A minibinder for the Bacillota ribonuclease P protein

The starting design is a 71-residue helical minibinder that lays its first two helices against the protein component of ribonuclease P from Bacillota, covering part of a sheet and the helix beside it. Nothing here comes from a measurement: structures and effects alike are computed predictions.

Target sequence: MKKAYRLKSRLAFQSVYAQGRSVANRAAVVHVLKQQAGTPTRVGFAAGRKLGKAVVRNRAKRRLREAVRLLWPRVRQGYYIVVIARQAALDMPFPELRQKVEELFERAGLLQREG

Starting design: MSREEREKIYRRLLTALTEAAEELETSAKSDEEFRRRRRRMKEYYRGLKRFLETGDEEAIKDLLEFLGVKL

The two are predicted to dock like this:
Amino acid sequence: MKKAYRLKSRLAFQSVYAQGRSVANRAAVVHVLKQQAGTPTRVGFAAGRKLGKAVVRNRAKRRLREAVRLLWPRVRQGYYIVVIARQAALDMPFPELRQKVEELFERAGLLQREG
Amino acid sequence: MSREEREKIYRRLLTALTEAAEELETSAKSDEEFRRRRRRMKEYYRGLKRFLETGDEEAIKDLLEFLGVKL
């Protein structure tokens, strides 16, 4: 995942949680907050303590980062996004995880129209 | 209560609520449970914003009870 589009600020994460809208499925929760026109889209990743120890949480985050990376050419600009791992993201075959993440981004209105 | 004290309380509670939201949303076992928890969390965020803006301590009473925190 390119560092240029990572959401890193704790304050930005909090704003997205407090003000954003969310969609969820078995794999993840996606929070989205619209930004001012011209703002680059940025995405952050989180995993709660109940998911497991640090190595388990980091694995879940890595898998989600890869799924989002592959989707990125289609992602609209102007949003702050936080993706939170759920338990099924750990065990799901990666092709299915990609599909689940894409579904969330589609439901959240984050994907550019083809054409 | 001073504005400075309100802002300090606001930042403390916002951090705690954000951590709780991450845990509760990811641990929901059904779509219904997830939606109910998300609704509750957003109500807490609204109350916290109202407290910051107006000083109305009643706006955060339920949040304080949920977090187990005293002012």

Along binder helix 1, L14 and T18 meet target Q14, E22 reaches target R10 and Y17, and E23 lies against target G48 to K50. Binder E25 hydrogen-bonds to target H31, while binder T26 and A28 meet target R86. From binder helix 2, F34 covers target A24 and V29, R38 bonds to the target backbone at Y17 and G20, and Y45 rests on target Y17 and A18.

The first mutant combines A21M in helix 1 with A28S in the following loop. Binder A21 has no steady contact, and A28 bonds to target R86 through its backbone. Carrying both changes, the binder is predicted to bind better than the starting design. M21 reaches target Y17, S28 keeps the backbone bond, and binder E25 settles against target V29 and I84. Methionine may fill space beside the aromatic ring, though the changes are not separated here. Both are kept.

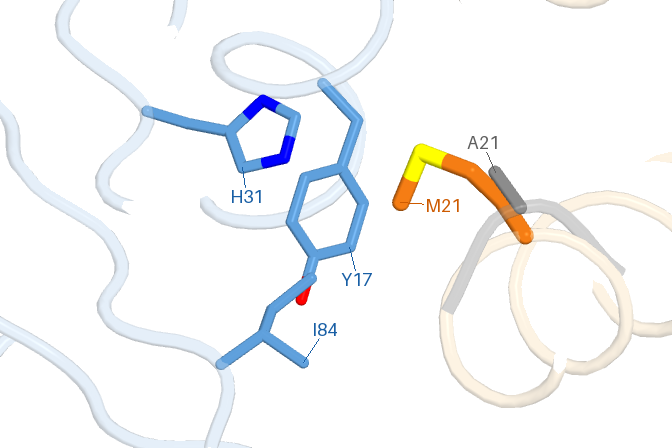
A21M beside target Y17, H31 and I84, with the old side chain gray, the new one orange and target residues blue. Dashes in these pictures mark polar contacts in a single prediction; the text goes by what most predictions agree on, which may be fewer bonds.

Next come T18M and E25W in helix 1. Binder T18 touches target Q14 and Y17, while E25 contacts target V29 and I84 and bonds to H31 and R86. The pair likely disfavors complex formation in the model and is dropped. M18 adds target R10 and F13, but W25, lying against target Y17, H31 and I84, loses the glutamate's hydrogen bonds. Extra bulk may not make up for them.

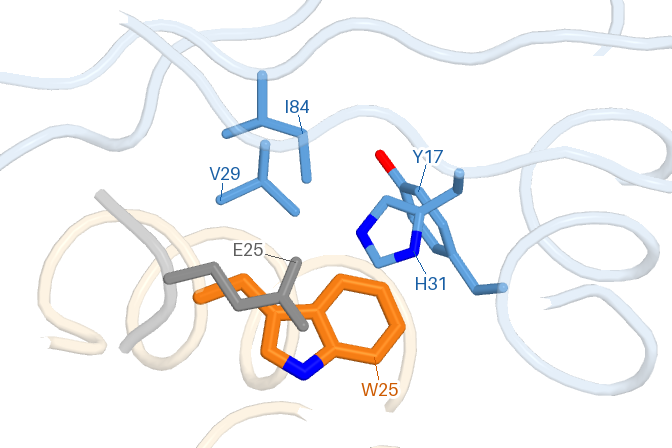
E25W with target Y17, V29, H31 and I84.

A59L alters a helix 3 residue that has no steady contact with the target. With leucine in place, the binder is expected to bind better, and the change is kept. L59 stays off the target too, so contacts do not explain the gain; firmer packing within the binder is one possibility.

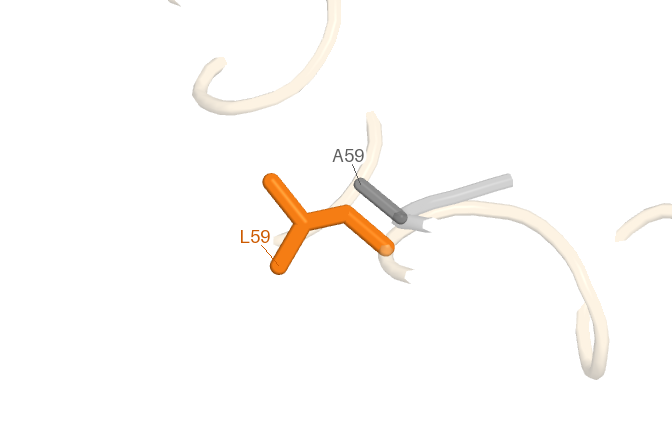
A59L, with no target residue near enough to draw.

M21A and T26A shorten two helix 1 side chains. Binder M21 touches target Y17 and H31, while T26 bonds to the target backbone at G48 and A85 and touches L51. Predicted binding falls below that of the best design so far, and neither change stays. A21 loses contact, and A26 offers only a backbone bond to target R86. Either loss could be responsible.

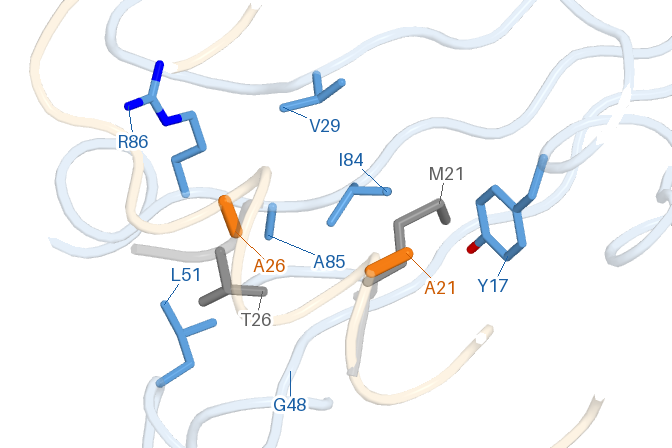
T26A and M21A with target Y17, G48, L51, A85 and R86.

In helix 2, R38E is paired with Y45R. Binder R38 bonds to the backbone of target Y17 and G20 and leans on H31; Y45 covers target Y17 and A18. The pair is predicted to disfavor complex formation and is set aside. R45 keeps the tyrosine's partners, but E38 bonds only to target S22. Glutamate cannot donate hydrogen bonds to backbone carbonyls as arginine can, which may account for the decline.

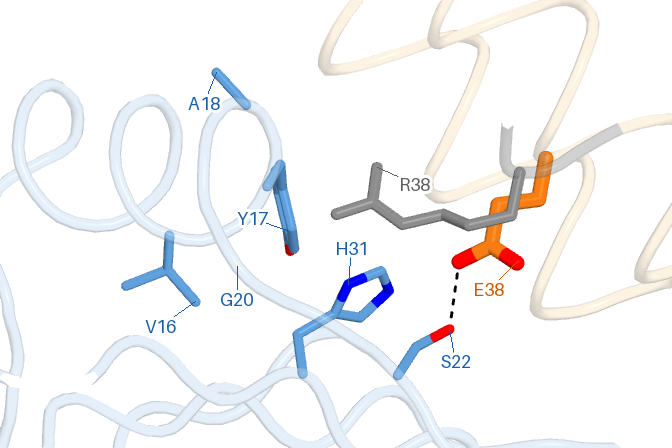
R38E with target Y17, G20, S22 and H31.

E22Y comes with the loop change K29D. Binder E22 forms a salt bridge with target R10, bonds to Y17 and touches A46, whereas K29 only grazes target R86. With these in place, modelled binding is far worse, and both are discarded. Y22 keeps the bond to target Y17 and adds I84, but the salt bridge goes, as does binder R38's bond to target Y17. The cost could lie in those losses or in the loop's reversed charge.

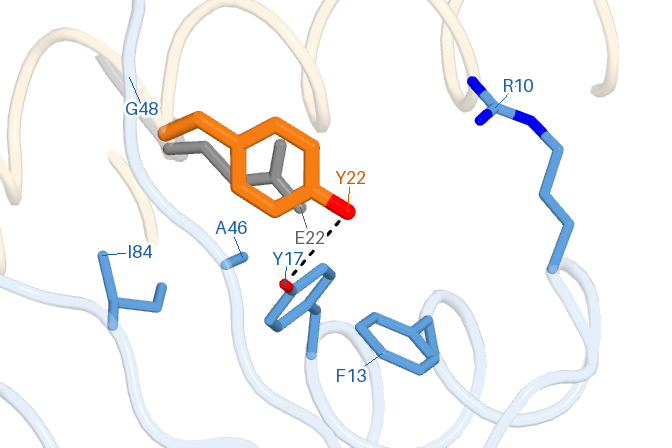
E22Y with target R10, Y17, A46 and I84.

E23D shortens a helix 1 acid that lies against target R49 and K50 and bonds to their backbone. Carrying it, the binder improves in predicted binding, and the change goes forward. D23 retains the bond to target R49 and the contact with K50. No added contact explains the gain, but the shorter side chain may give up less freedom at this basic patch.

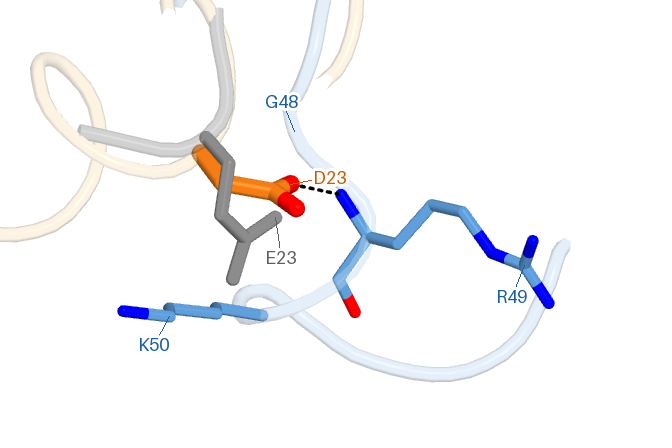
E23D with target G48, R49 and K50.

E22I replaces the glutamate that now bonds to target Y17 and touches A46. The change is computed to disfavor complex formation and is not kept. I22 touches only target I84, and binder E25 loses its contacts with target V29, I84 and R86. In this setting, the new nonpolar contact seems not to repay the lost bond and the disturbed neighbor.

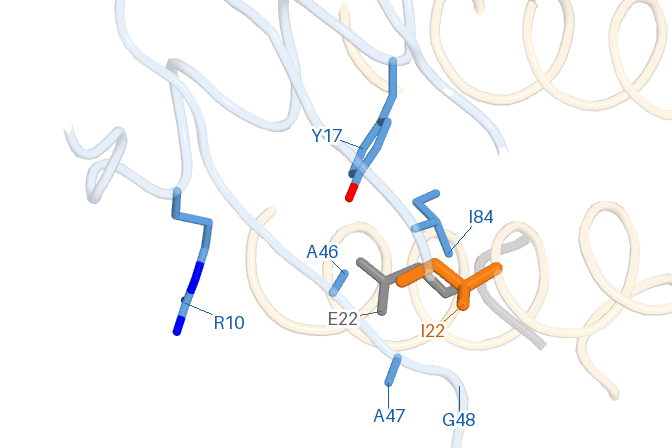
E22I with target Y17, A46, G48 and I84.

The next mutant joins L14K and S28N. Binder L14 rests on target Q14, and S28 now just brushes target R86. With both in place, the binder is expected to bind far worse, so neither stays. The new residues keep much the same contacts, yet binder F34 leaves target A24 and V29, and R38 loses its bond to target Y17. The harm may be indirect, through a looser helix 2.

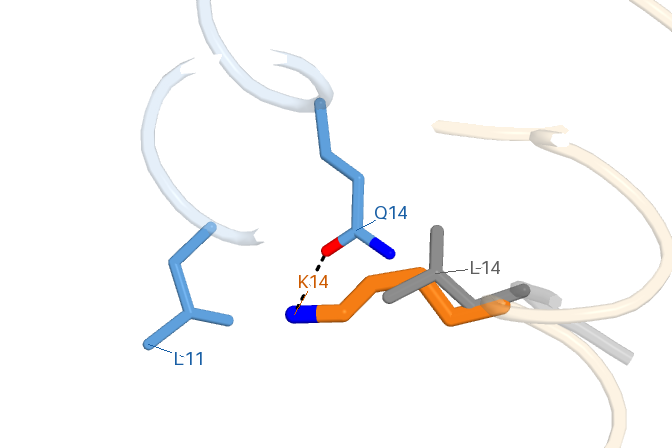
L14K with target L11 and Q14.

M21A alone removes the methionine lying against target Y17. Relative to the best design so far, predicted binding is impaired, and methionine stays. A21 makes no steady contact. This isolates position 21 and suggests that reaching the target's tyrosine contributed to the first mutant's gain.

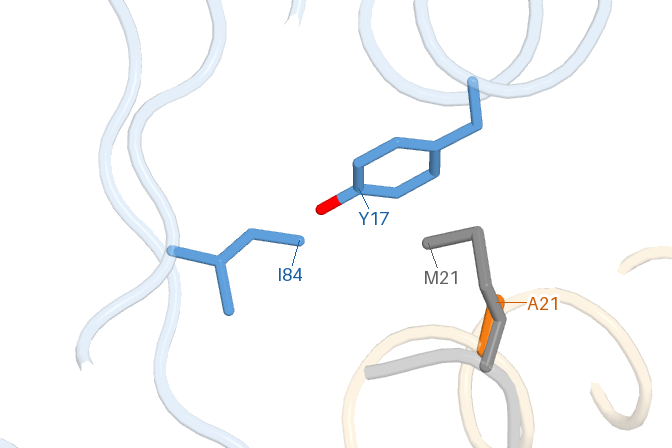
M21A with target Y17 and I84.

L14Y and E25D follow. Binder L14 touches target Q14, while E25 spans target V29, H31, I84 and R86. In the model, the pair likely disfavors complex formation, and it is dropped. Y14 bonds to the target backbone at R10 and Q14, and D25 keeps the glutamate's partners, although binder R38 loses its bond to target G20. The contacts give no clear explanation; aspartate may reach the histidine with poorer geometry.

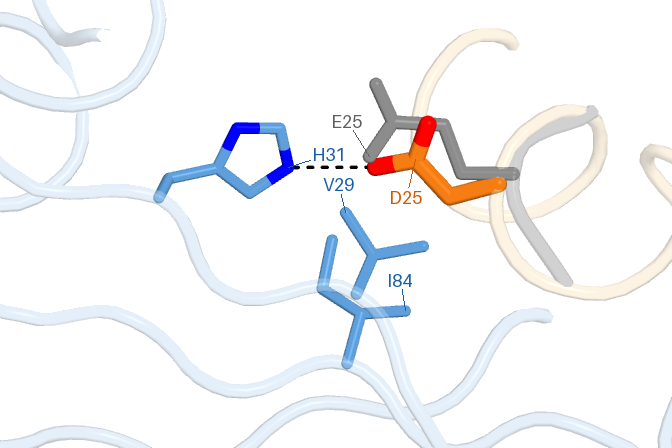
E25D with target V29, H31 and I84.

M21I and R38Y alter residues on either helix that meet target Y17: M21 lies against it, while R38 bonds to its backbone and that of target G20. With this pair, the binder is predicted to bind far worse, and both are rejected. I21 scarcely reaches the target. Y38 touches target S22 and H31 and keeps the G20 bond, but loses the one to Y17. A weaker hold around that tyrosine is a plausible cause.

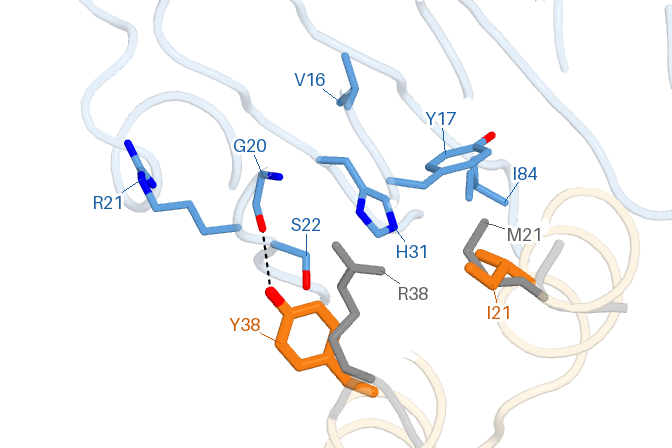
R38Y and M21I with target Y17, G20, S22, H31 and I84.

D23E is combined with T26A. Binder D23 meets target R49 and K50, and T26 bonds to the target backbone at G48 and A85. Carrying these changes, the binder is greatly impaired in computed binding, and neither is kept. E23 touches target G48 and R49 without a hydrogen bond, and A26 only skims the surface. Losing the threonine hydroxyl probably compounds the cost of the longer acid.

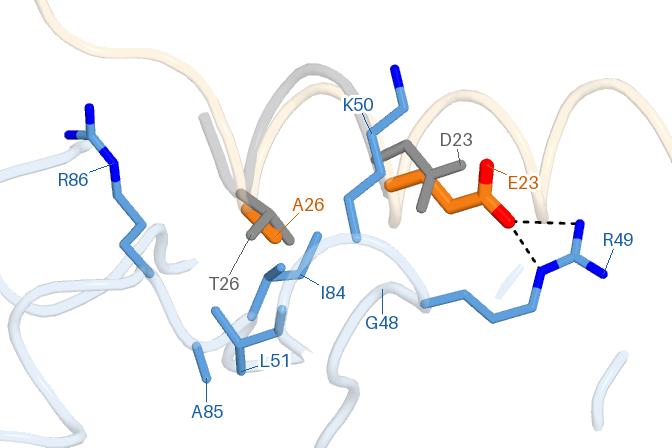
T26A and D23E with target G48, R49, K50, A85 and R86.

D23E next appears with L14R. Binder L14 touches target Q14, and D23 bonds to target R49 and touches K50. The pair is expected to disfavor complex formation and is dropped. R14 gains a hydrogen bond to target Q14, and E23 bonds to the backbone of target R49 and K50. Added bonds do not explain a decline, but it fits the earlier preference for aspartate.

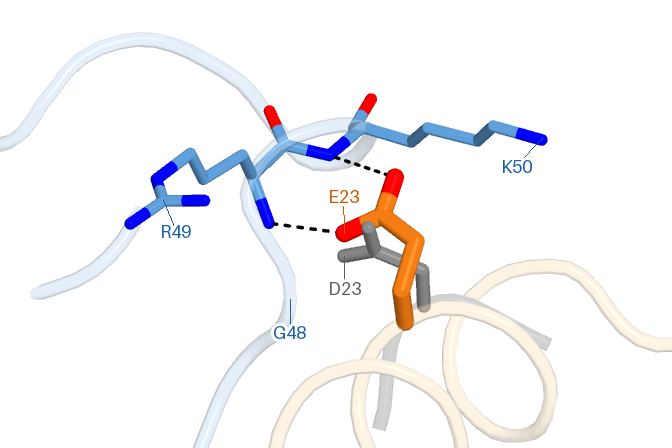
D23E with target G48, R49 and K50.

L14Y and E22Y put two tyrosines on helix 1, where L14 touches target Q14 and E22 meets target Y17 and A46. With both in place, the modelled binder plausibly binds better, and it becomes the best design so far. Y14 touches target R10 and Q14, while Y22 bonds to target Y17 and covers A46, G48 and I84. The pose shifts, bringing binder E19 against target R49. Each tyrosine appeared earlier in a losing pair, so their value may depend on their partners or on this new seating.

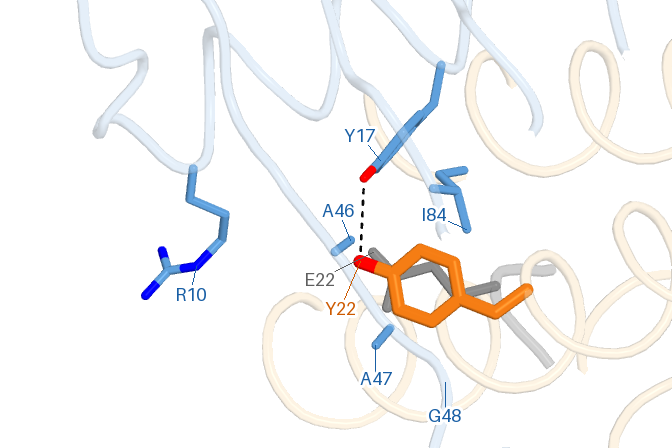
E22Y with target R10, Y17, A46, G48 and I84.

E19Y and E25N remove two acids from helix 1. Binder E19 forms a salt bridge with target R49, and E25 bonds to target H31. Predicted binding drops far below the best design so far, and both acids stay. Y19 merely touches target R49, and binder D23 loses its salt bridge with target K50, although N25 still bonds to target H31. Less negative charge facing a basic surface is a likely reason.

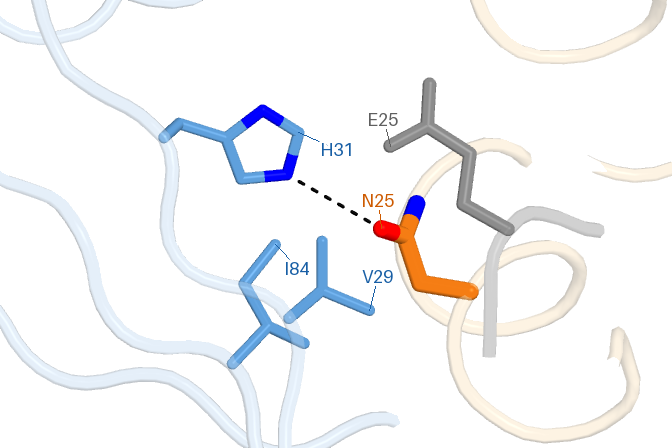
E25N with target V29, H31 and I84.

T15S accompanies Y22I in helix 1. Binder T15 has no steady contact, while Y22 bonds to target Y17 and covers A46, G48 and I84. The pair is predicted to favor complex formation, and both are kept. S15 remains out of contact and I22 touches only target I84, so the contacts leave the gain unexplained. Isoleucine lost to glutamate before the pose shifted, which hints that context matters, though serine could equally be responsible.

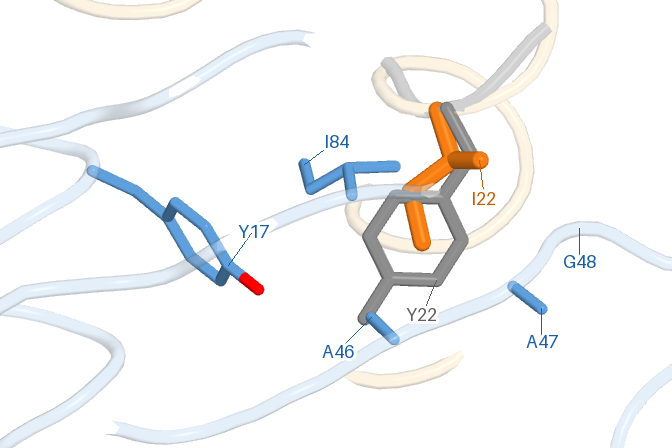
Y22I with target Y17, A46, G48 and I84.

E25H is paired with F34M. Binder E25 bonds to target H31, and F34, in helix 2, covers target S22, A24 and V29. With these in place, the binder is expected to bind far worse, and both are discarded. H25 touches target V29 and I84 but loses the H31 bond, M34 makes no steady contact, and binder T26 and S28 lose their bonds to target R86. Both the acid and the flat ring may matter on this sheet.

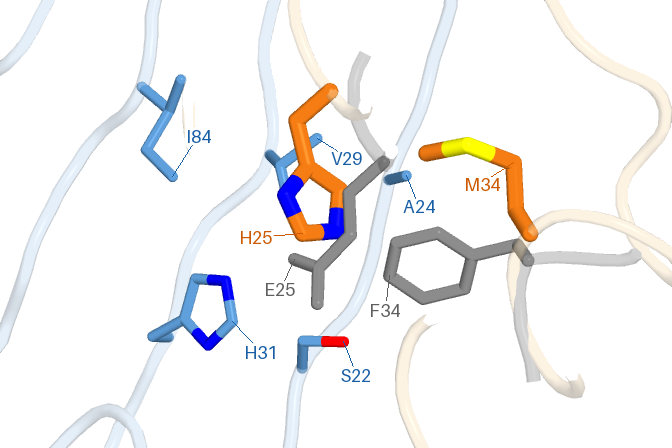
E25H and F34M with target S22, A24, V29, H31 and I84.

The best design overall carries L14Y, T15S, A21M, E22I, E23D, A28S and A59L. It is predicted to bind far better than the starting design, and its interface is modelled with confidence.

Final design: MSREEREKIYRRLYSALTEAMIDLETSSKSDEEFRRRRRRMKEYYRGLKRFLETGDEELIKDLLEFLGVKL

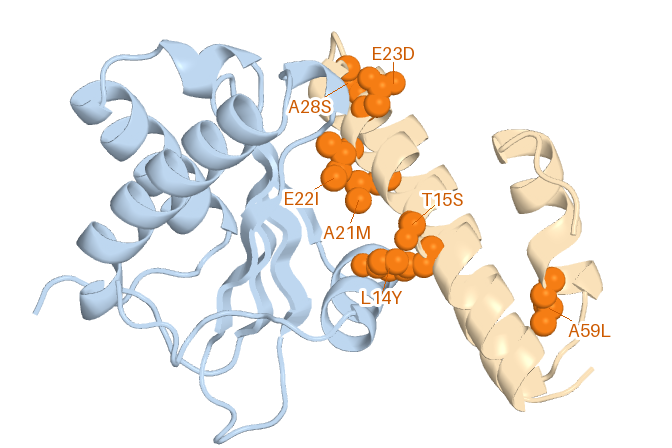
The final complex, with the target pale blue, the binder pale orange and side chains that differ from the start as orange spheres.

The predictions favor a binder that covers target Y17 and I84 with nonpolar side chains and faces target R49 and K50 with acids. The clearest preferences, each shown by a single change, are methionine over alanine at binder position 21, aspartate over glutamate at 23 and, away from the interface, leucine over alanine at 59. Paired changes suggest keeping binder E19 for target R49, E25 for target H31, T26 beside target R86, an aromatic F34 over target A24 and V29, and R38 as a donor to the target Y17 backbone.

Binder positions 14 and 22 are best judged in context, with tyrosine and isoleucine in the final combination. The predictions argue against trimming 21 or 26 to alanine, replacing E25 or R38, and placing a positive charge at 14, although only the warning about 21 rests on an isolated change.